Side-chain swaps in a minibinder against a Mikania micrantha GAF domain

The target was a GAF domain-containing protein from Mikania micrantha, and the sequence used may be just one domain of it: MNSEGIENIINEFIYEKGSALFQCWQYKLDQGNPSLTVEGQPFRFYKKCKGLERYRTNCLTNDESQQYLLDGLPAEERIAYQRTSSDPNQAMGLLVVPVYKGTRLVGFIELTTHKPKKDYDDEFLRLSSLLKREGFATKGLTV

The starting design was an 81-residue helical minibinder: LTEADREEQRRRVRRGLREQPAELAAAFERVTTREEADDLLGPVVGYEFLLRKAALGTGVEATEEEREFVRAMKAALRARR

Helix 2 of the binder lay across the target's strands. Its F49 and L50 shared a hydrophobic patch around target V96 and F108, while its K53 formed a salt bridge with target E110 and a hydrogen bond with Y55. Nearby, binder R52 paired with target E64, and L56 rested against target Y55, S85 and L94. The binder's N-terminus and helix 1 ran past the target's P116 to K118 loop and reached D121, L141 and V143.

All structures and effects here came from computation, and none was measured by experiment. Each variant was built on the current lead, the best design up to that point, and its swaps were carried forward only if it did better.

After L1->F/L56->V, the binder was predicted to bind more loosely than the starting design. Phenylalanine kept the leucine's contacts with target P116, K117 and K118. The shorter valine lost target S85 and L94 and only grazed Y55 and Q82, and the binder moved. Lost reach at position 56 seemed the likelier cost.

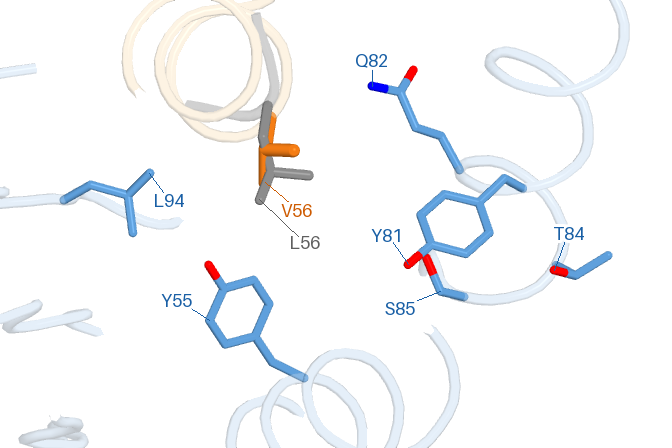
L56->V near target Y55, S85 and L94, with the old side chain in gray, the new one in orange and target residues in blue. Only one of the repeated predictions is pictured each time, with dashes for its possible hydrogen bonds; the discussion ignores those that don't recur across predictions.

The G46->R/L56->Q variant was a weaker binder than the current lead in the prediction. Arginine reached target F108, but the polar glutamine gave up the leucine's packing. As the binder resettled, its L50 lost F108 and its G42 lost a backbone hydrogen bond to target Y27. The arginine may have crowded a surface that L50 already covered.

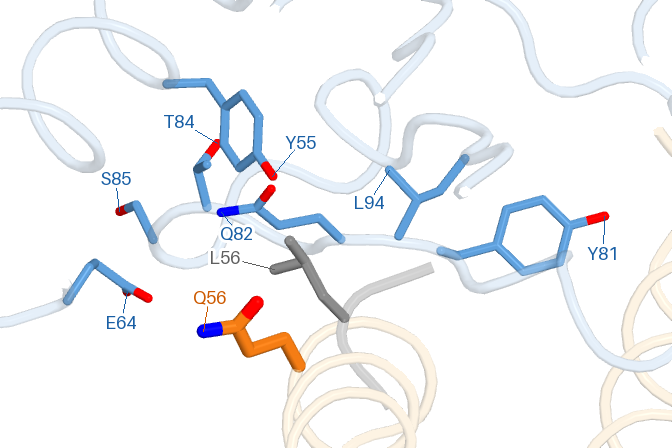
L56->Q, with target Y55, E64, Y81, Q82 and L94.

Predicted affinity for the R12->K/F49->Y variant went down. Lysine did not hold the arginine's salt bridge to target D121, and binder Q9 lost its hydrogen bond to the target's K117 backbone. Tyrosine kept most of the phenylalanine's packing and added a hydrogen bond to target E110. Either helix 1 had loosened, or the hydroxyl did not repay the cost of shedding its water.

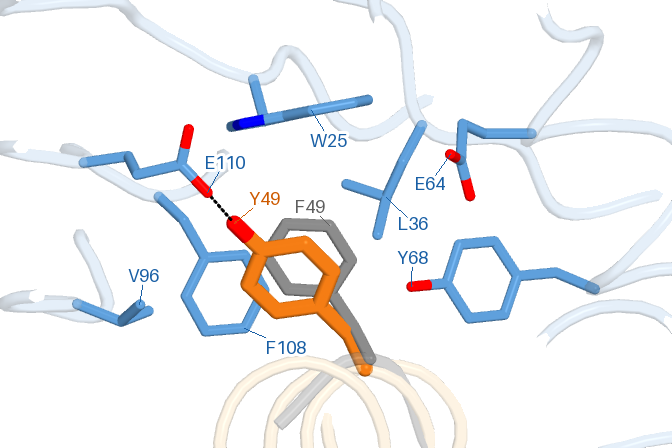
F49->Y among target W25, L36, V96, F108 and E110.

After F49->V/K53->R/E61->R, the modelled binding was much looser. Of the ring's partners on the target, valine retained only F108, losing W25, L36, E64 and V96. Arginine at 53 preserved the links to target Y55 and E110 but lost W25, and position 61 made no stable contact either way. The binder shifted, plausibly because valine left the hydrophobic patch underfilled.

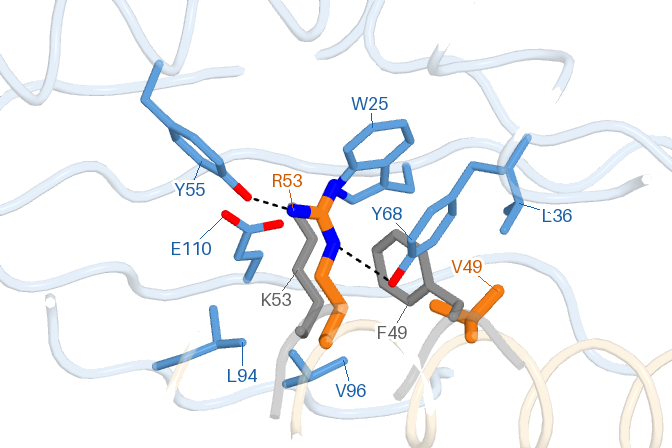
K53->R and F49->V, with target W25, L36, Y55, V96 and E110.

The L41->A/L56->V/K74->R variant was computed to be weaker than the current lead. Alanine only brushed target P34, where leucine had packed, and valine held target L94 but not Y55 or S85. Arginine on helix 3 gained a salt bridge with target D71 and contact with Y68. Those gains apparently did not offset trimming both leucines.

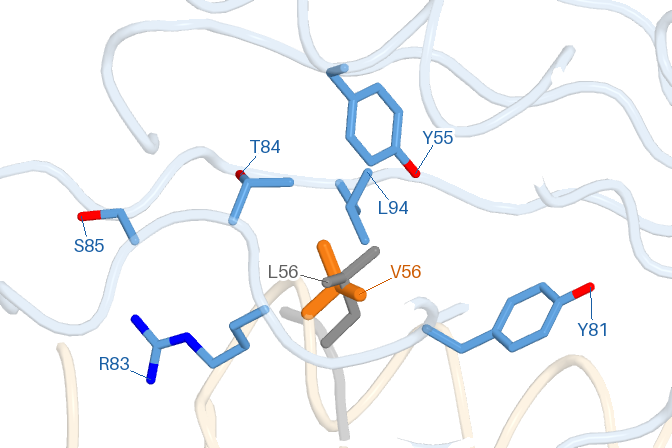
L56->V beside target Y55, S85 and L94.

Predicted affinity fell for the L1->Y/A54->L variant. Tyrosine touched target P116 but no longer K117 or K118, and the larger leucine at 54 found no lasting partner. Binder Q9 also lost its hydrogen bond to target K117, and binder L56 lost target L94, suggesting a poorer fit at both ends of the site.

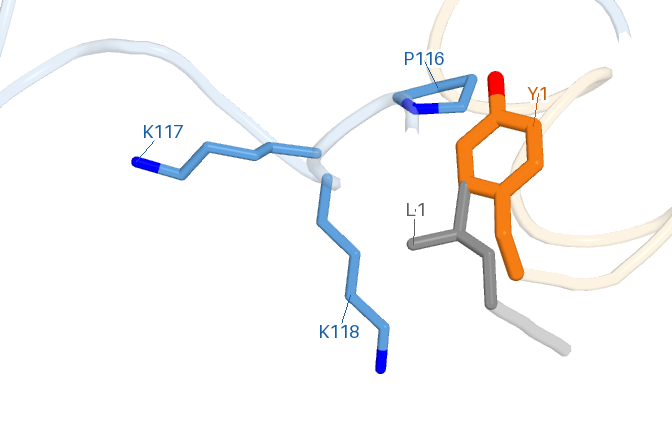
L1->Y at the target loop of P116, K117 and K118.

After D38->E/L50->K, the binder was expected to bind far more loosely. Glutamate lay against target L29 just as aspartate had. Lysine kept target F108 but lost V96 and L141, and the binder changed position. Placing a charge among nonpolar side chains, with no acidic partner, was the likelier cause.

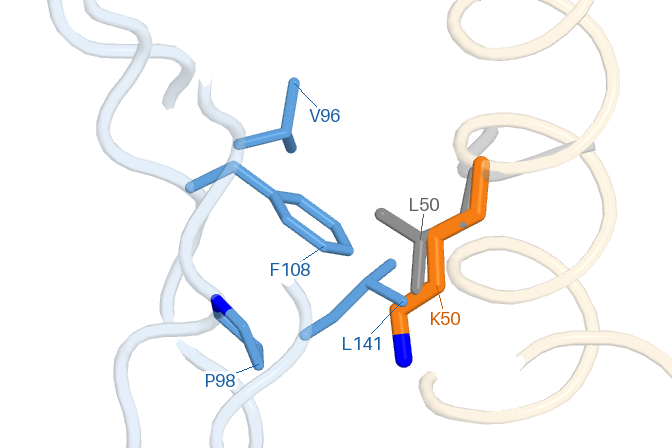
L50->K among target V96, P98, F108 and L141.

The R52->Q/K53->Q variant was predicted to be a much weaker binder than the current lead. Removing both positive charges broke the salt bridges from 52 to target E64 and from 53 to target E110. Glutamine at 53 still hydrogen-bonded to target Y55 and met L94 and V96, but lost W25. The binder shifted, so neutral amides seemed poor substitutes beside these glutamates, though the cost could not be divided between them.

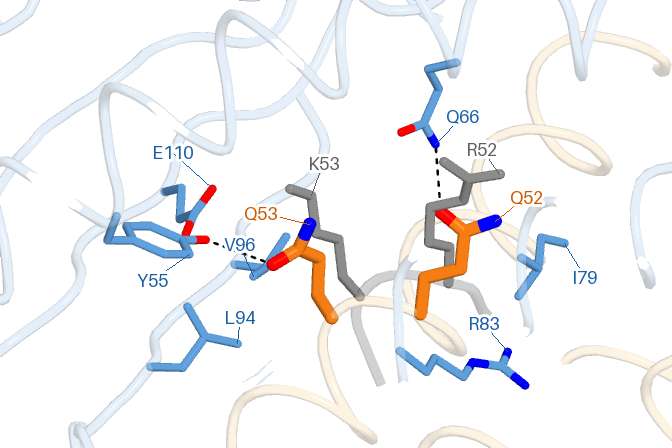
K53->Q and R52->Q, with target Y55, L94, V96 and E110.

Computed affinity for the R12->K/E48->R/E61->Q variant dropped sharply. This time lysine kept the salt bridge to target D121, and position 61 again had no partner. Arginine at 48 skimmed the target from Y68 to L73, while the binder moved and its L41 lost target P34. These modest changes did not explain so large a fall.

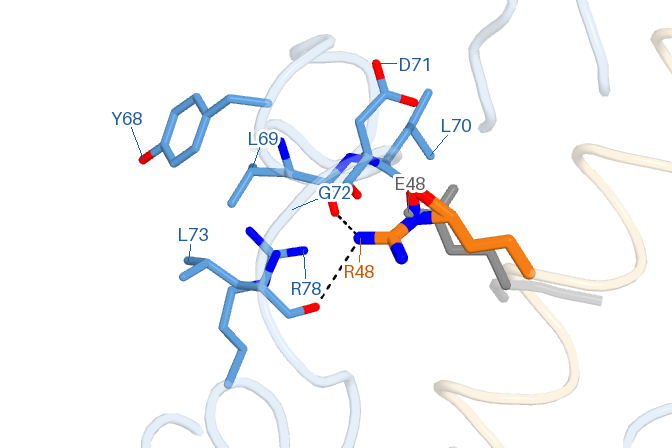
E48->R alongside the target stretch from Y68 to L73.

After G42->A/A55->Q/R78->L, the binder was predicted to bind tighter. Alanine packed against target Y27, in place of the glycine's backbone hydrogen bond to it. Glutamine at binder position 55 had no stable contact, and leucine at 78, like the arginine, only grazed the target around G32 and P34. The binder settled into a new position. Alanine may have filled a small gap and steadied helix 2, but its share was not isolated. All three swaps went forward into the current lead.

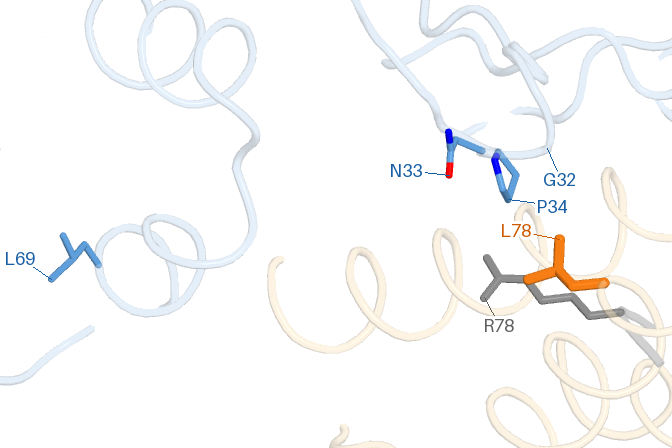
R78->L near target G32, N33 and P34.

The D5->K/R6->I variant came out weaker than this new lead in the modelling. Aspartate had rested against target K118, whereas lysine made no lasting contact, and isoleucine only brushed target T84. Binder L1 and Q9 also lost contacts with the same target loop. Repulsion from target K117 and K118 could have pushed the start of helix 1 away.

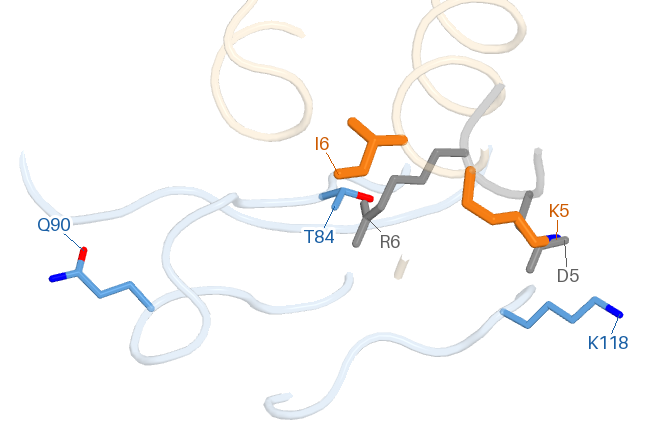
D5->K and R6->I, with target T84, Q90 and K118.

Predicted affinity for the R52->M/L56->I variant stayed about the same. Methionine traded the salt bridge with target E64 for nonpolar contact with L69. Isoleucine kept target L94 but lost Y55, and in the adjusted position binder K53 packed against target E110. The charge at 52 thus appeared dispensable in this setting. Neither swap was kept.

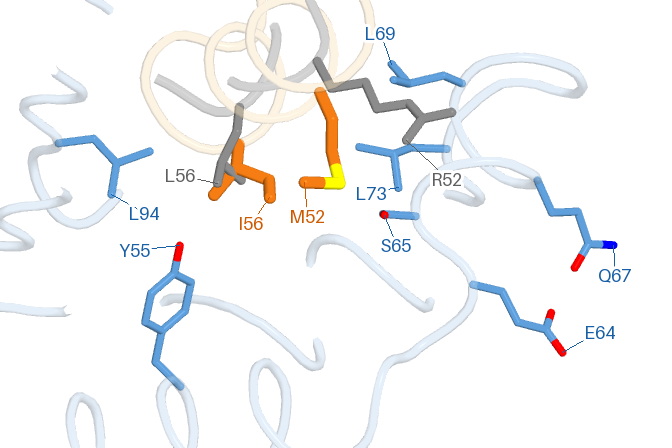
L56->I and R52->M, with target Y55, E64, L69 and L94.

After R12->I/F49->Y, the predicted binding was much looser. Isoleucine could not pair with target D121 and found nothing else. Tyrosine kept the ring's packing and hydrogen-bonded to target W25 and E110, while the binder shifted and its D5 gained a salt bridge to target K118. As before, tyrosine arrived together with the loss of R12, so its own effect stayed unknown.

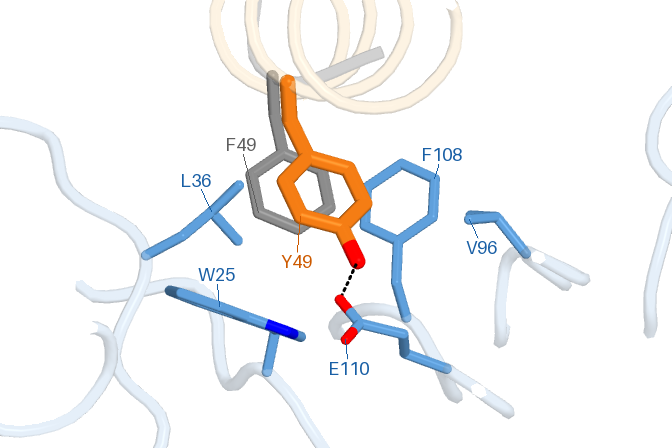
F49->Y with target W25, L36, V96, F108 and E110.

The D38->H/L41->Y/L56->R variant was expected to be weaker than the current lead. Histidine kept target L29, and tyrosine covered L29 as well as P34. Arginine exchanged target L94 for a salt bridge with E64, and the repositioned binder lost the contact between its V45 and target Y27. The added bulk and charge perhaps disturbed the seating of helix 2.

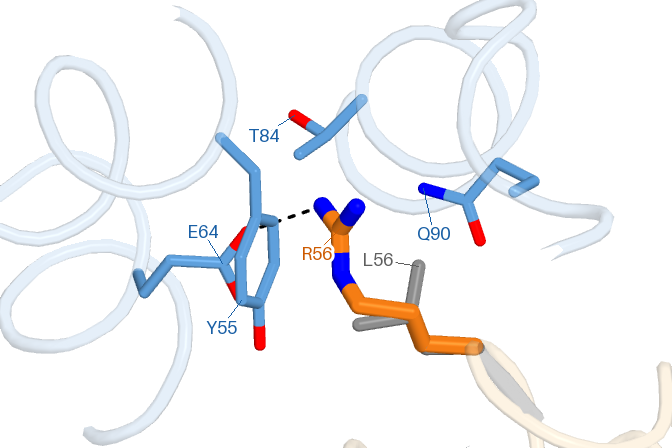
L56->R with target Y55, E64, T84 and Q90, the old binder overlaid on the new pose.

Predicted affinity for the Q20->E/P43->D variant went up. Glutamine had had no stable partner, but glutamate formed a salt bridge with target K139. Aspartate at 43 only skimmed target Y100 and L105, and binder L78 now packed against target G32. The new charge pair could have helped, as could giving helix 2 a backbone NH that proline lacks. Both swaps joined the current lead.

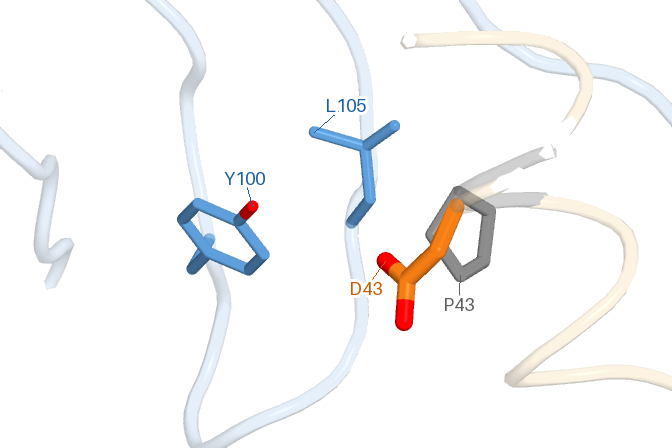
P43->D near target Y100 and L105.

After D5->W/Q9->Y/L78->N, the binder was computed to bind far more loosely. Neither aromatic residue held on to the target, so the aspartate's contact with K118 and the glutamine's hydrogen bonds to the K117 and K118 backbone disappeared. Asparagine only grazed target G32. The binder moved, its L1 lost target P116 and K118, and its V13 lost target V143. The large rings probably suited this polar loop poorly.

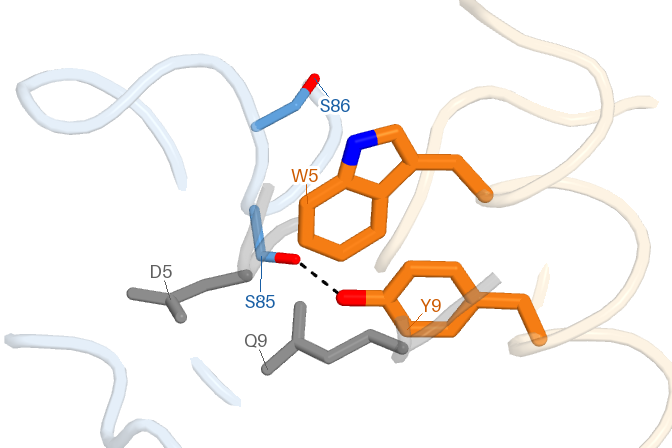
Q9->Y and D5->W with target S85 and S86, the old binder overlaid on the new pose.

The V13->D/E35->F variant was predicted to be far weaker than the current lead, and its placement on the target was too uncertain to read contacts from. In the lead, V13 had rested against target V143 and E35 had formed a salt bridge with target R104. The swaps put a charge at a nonpolar contact and a neutral ring at a charged one, and either mismatch could have been responsible.

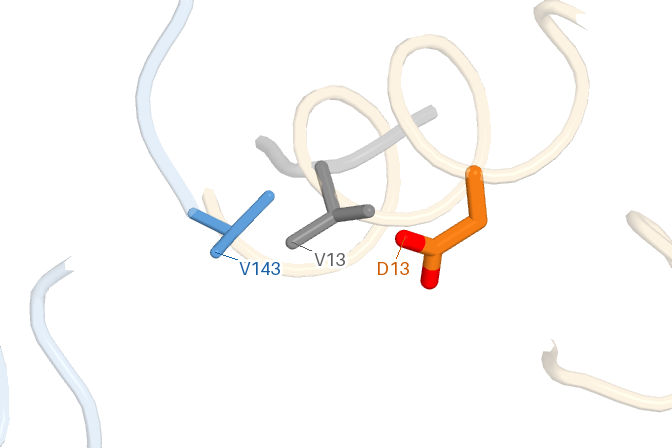
V13->D beside target V143, the variant overlaid on the earlier design's pose.

The best design overall carried Q20->E/G42->A/P43->D/A55->Q/R78->L. It was predicted to bind far better than the starting design, with a confidently modelled interface: LTEADREEQRRRVRRGLREEPAELAAAFERVTTREEADDLLADVVGYEFLLRKAQLGTGVEATEEEREFVRAMKAALLARR

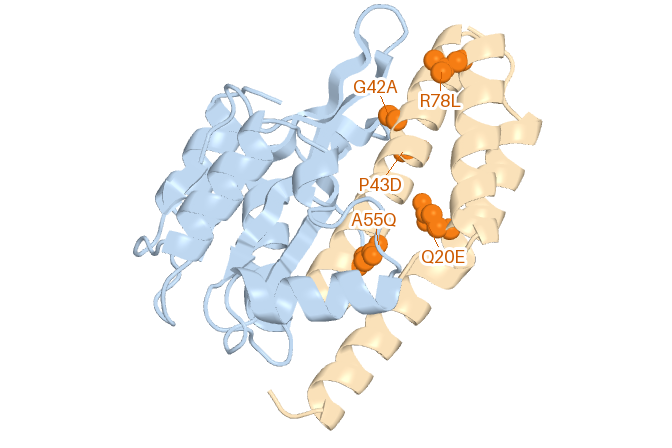
The final complex, with the target in pale blue, the binder in pale orange and side chains that differ from the start as orange spheres.

Every variant combined swaps, so preferences at single positions remained inferences. The predictions favored a hydrophobic center on helix 2, with an aromatic F49 against target W25, L36, V96 and F108, and a nonpolar L50 against V96, F108 and L141. Beside these, they favored a long positive side chain at 53, reaching target E110 and Y55. Leucine at 56 covered target Y55 and L94, and isoleucine there was tolerated together with methionine at 52. Earlier in the helix, L41, a small A42 and V45 fitted the surface of target Y27, L29 and P34.

Around this center, the predictions favored complementary charges: binder R12 with target D121, E20 with K139, and E35 and D39 with R104. They also favored keeping L1, D5 and Q9 against the target's P116 to K118 loop, and a nonpolar V13 against V143. They disfavored variants that shrank 41, 49 or 56, put charge at 13 or 50, neutralized 52 and 53 together, replaced R12, or brought lysine or large rings to 5 and a ring to 9. An extra hydrogen bond or salt bridge was generally not enough when established contacts were lost with it.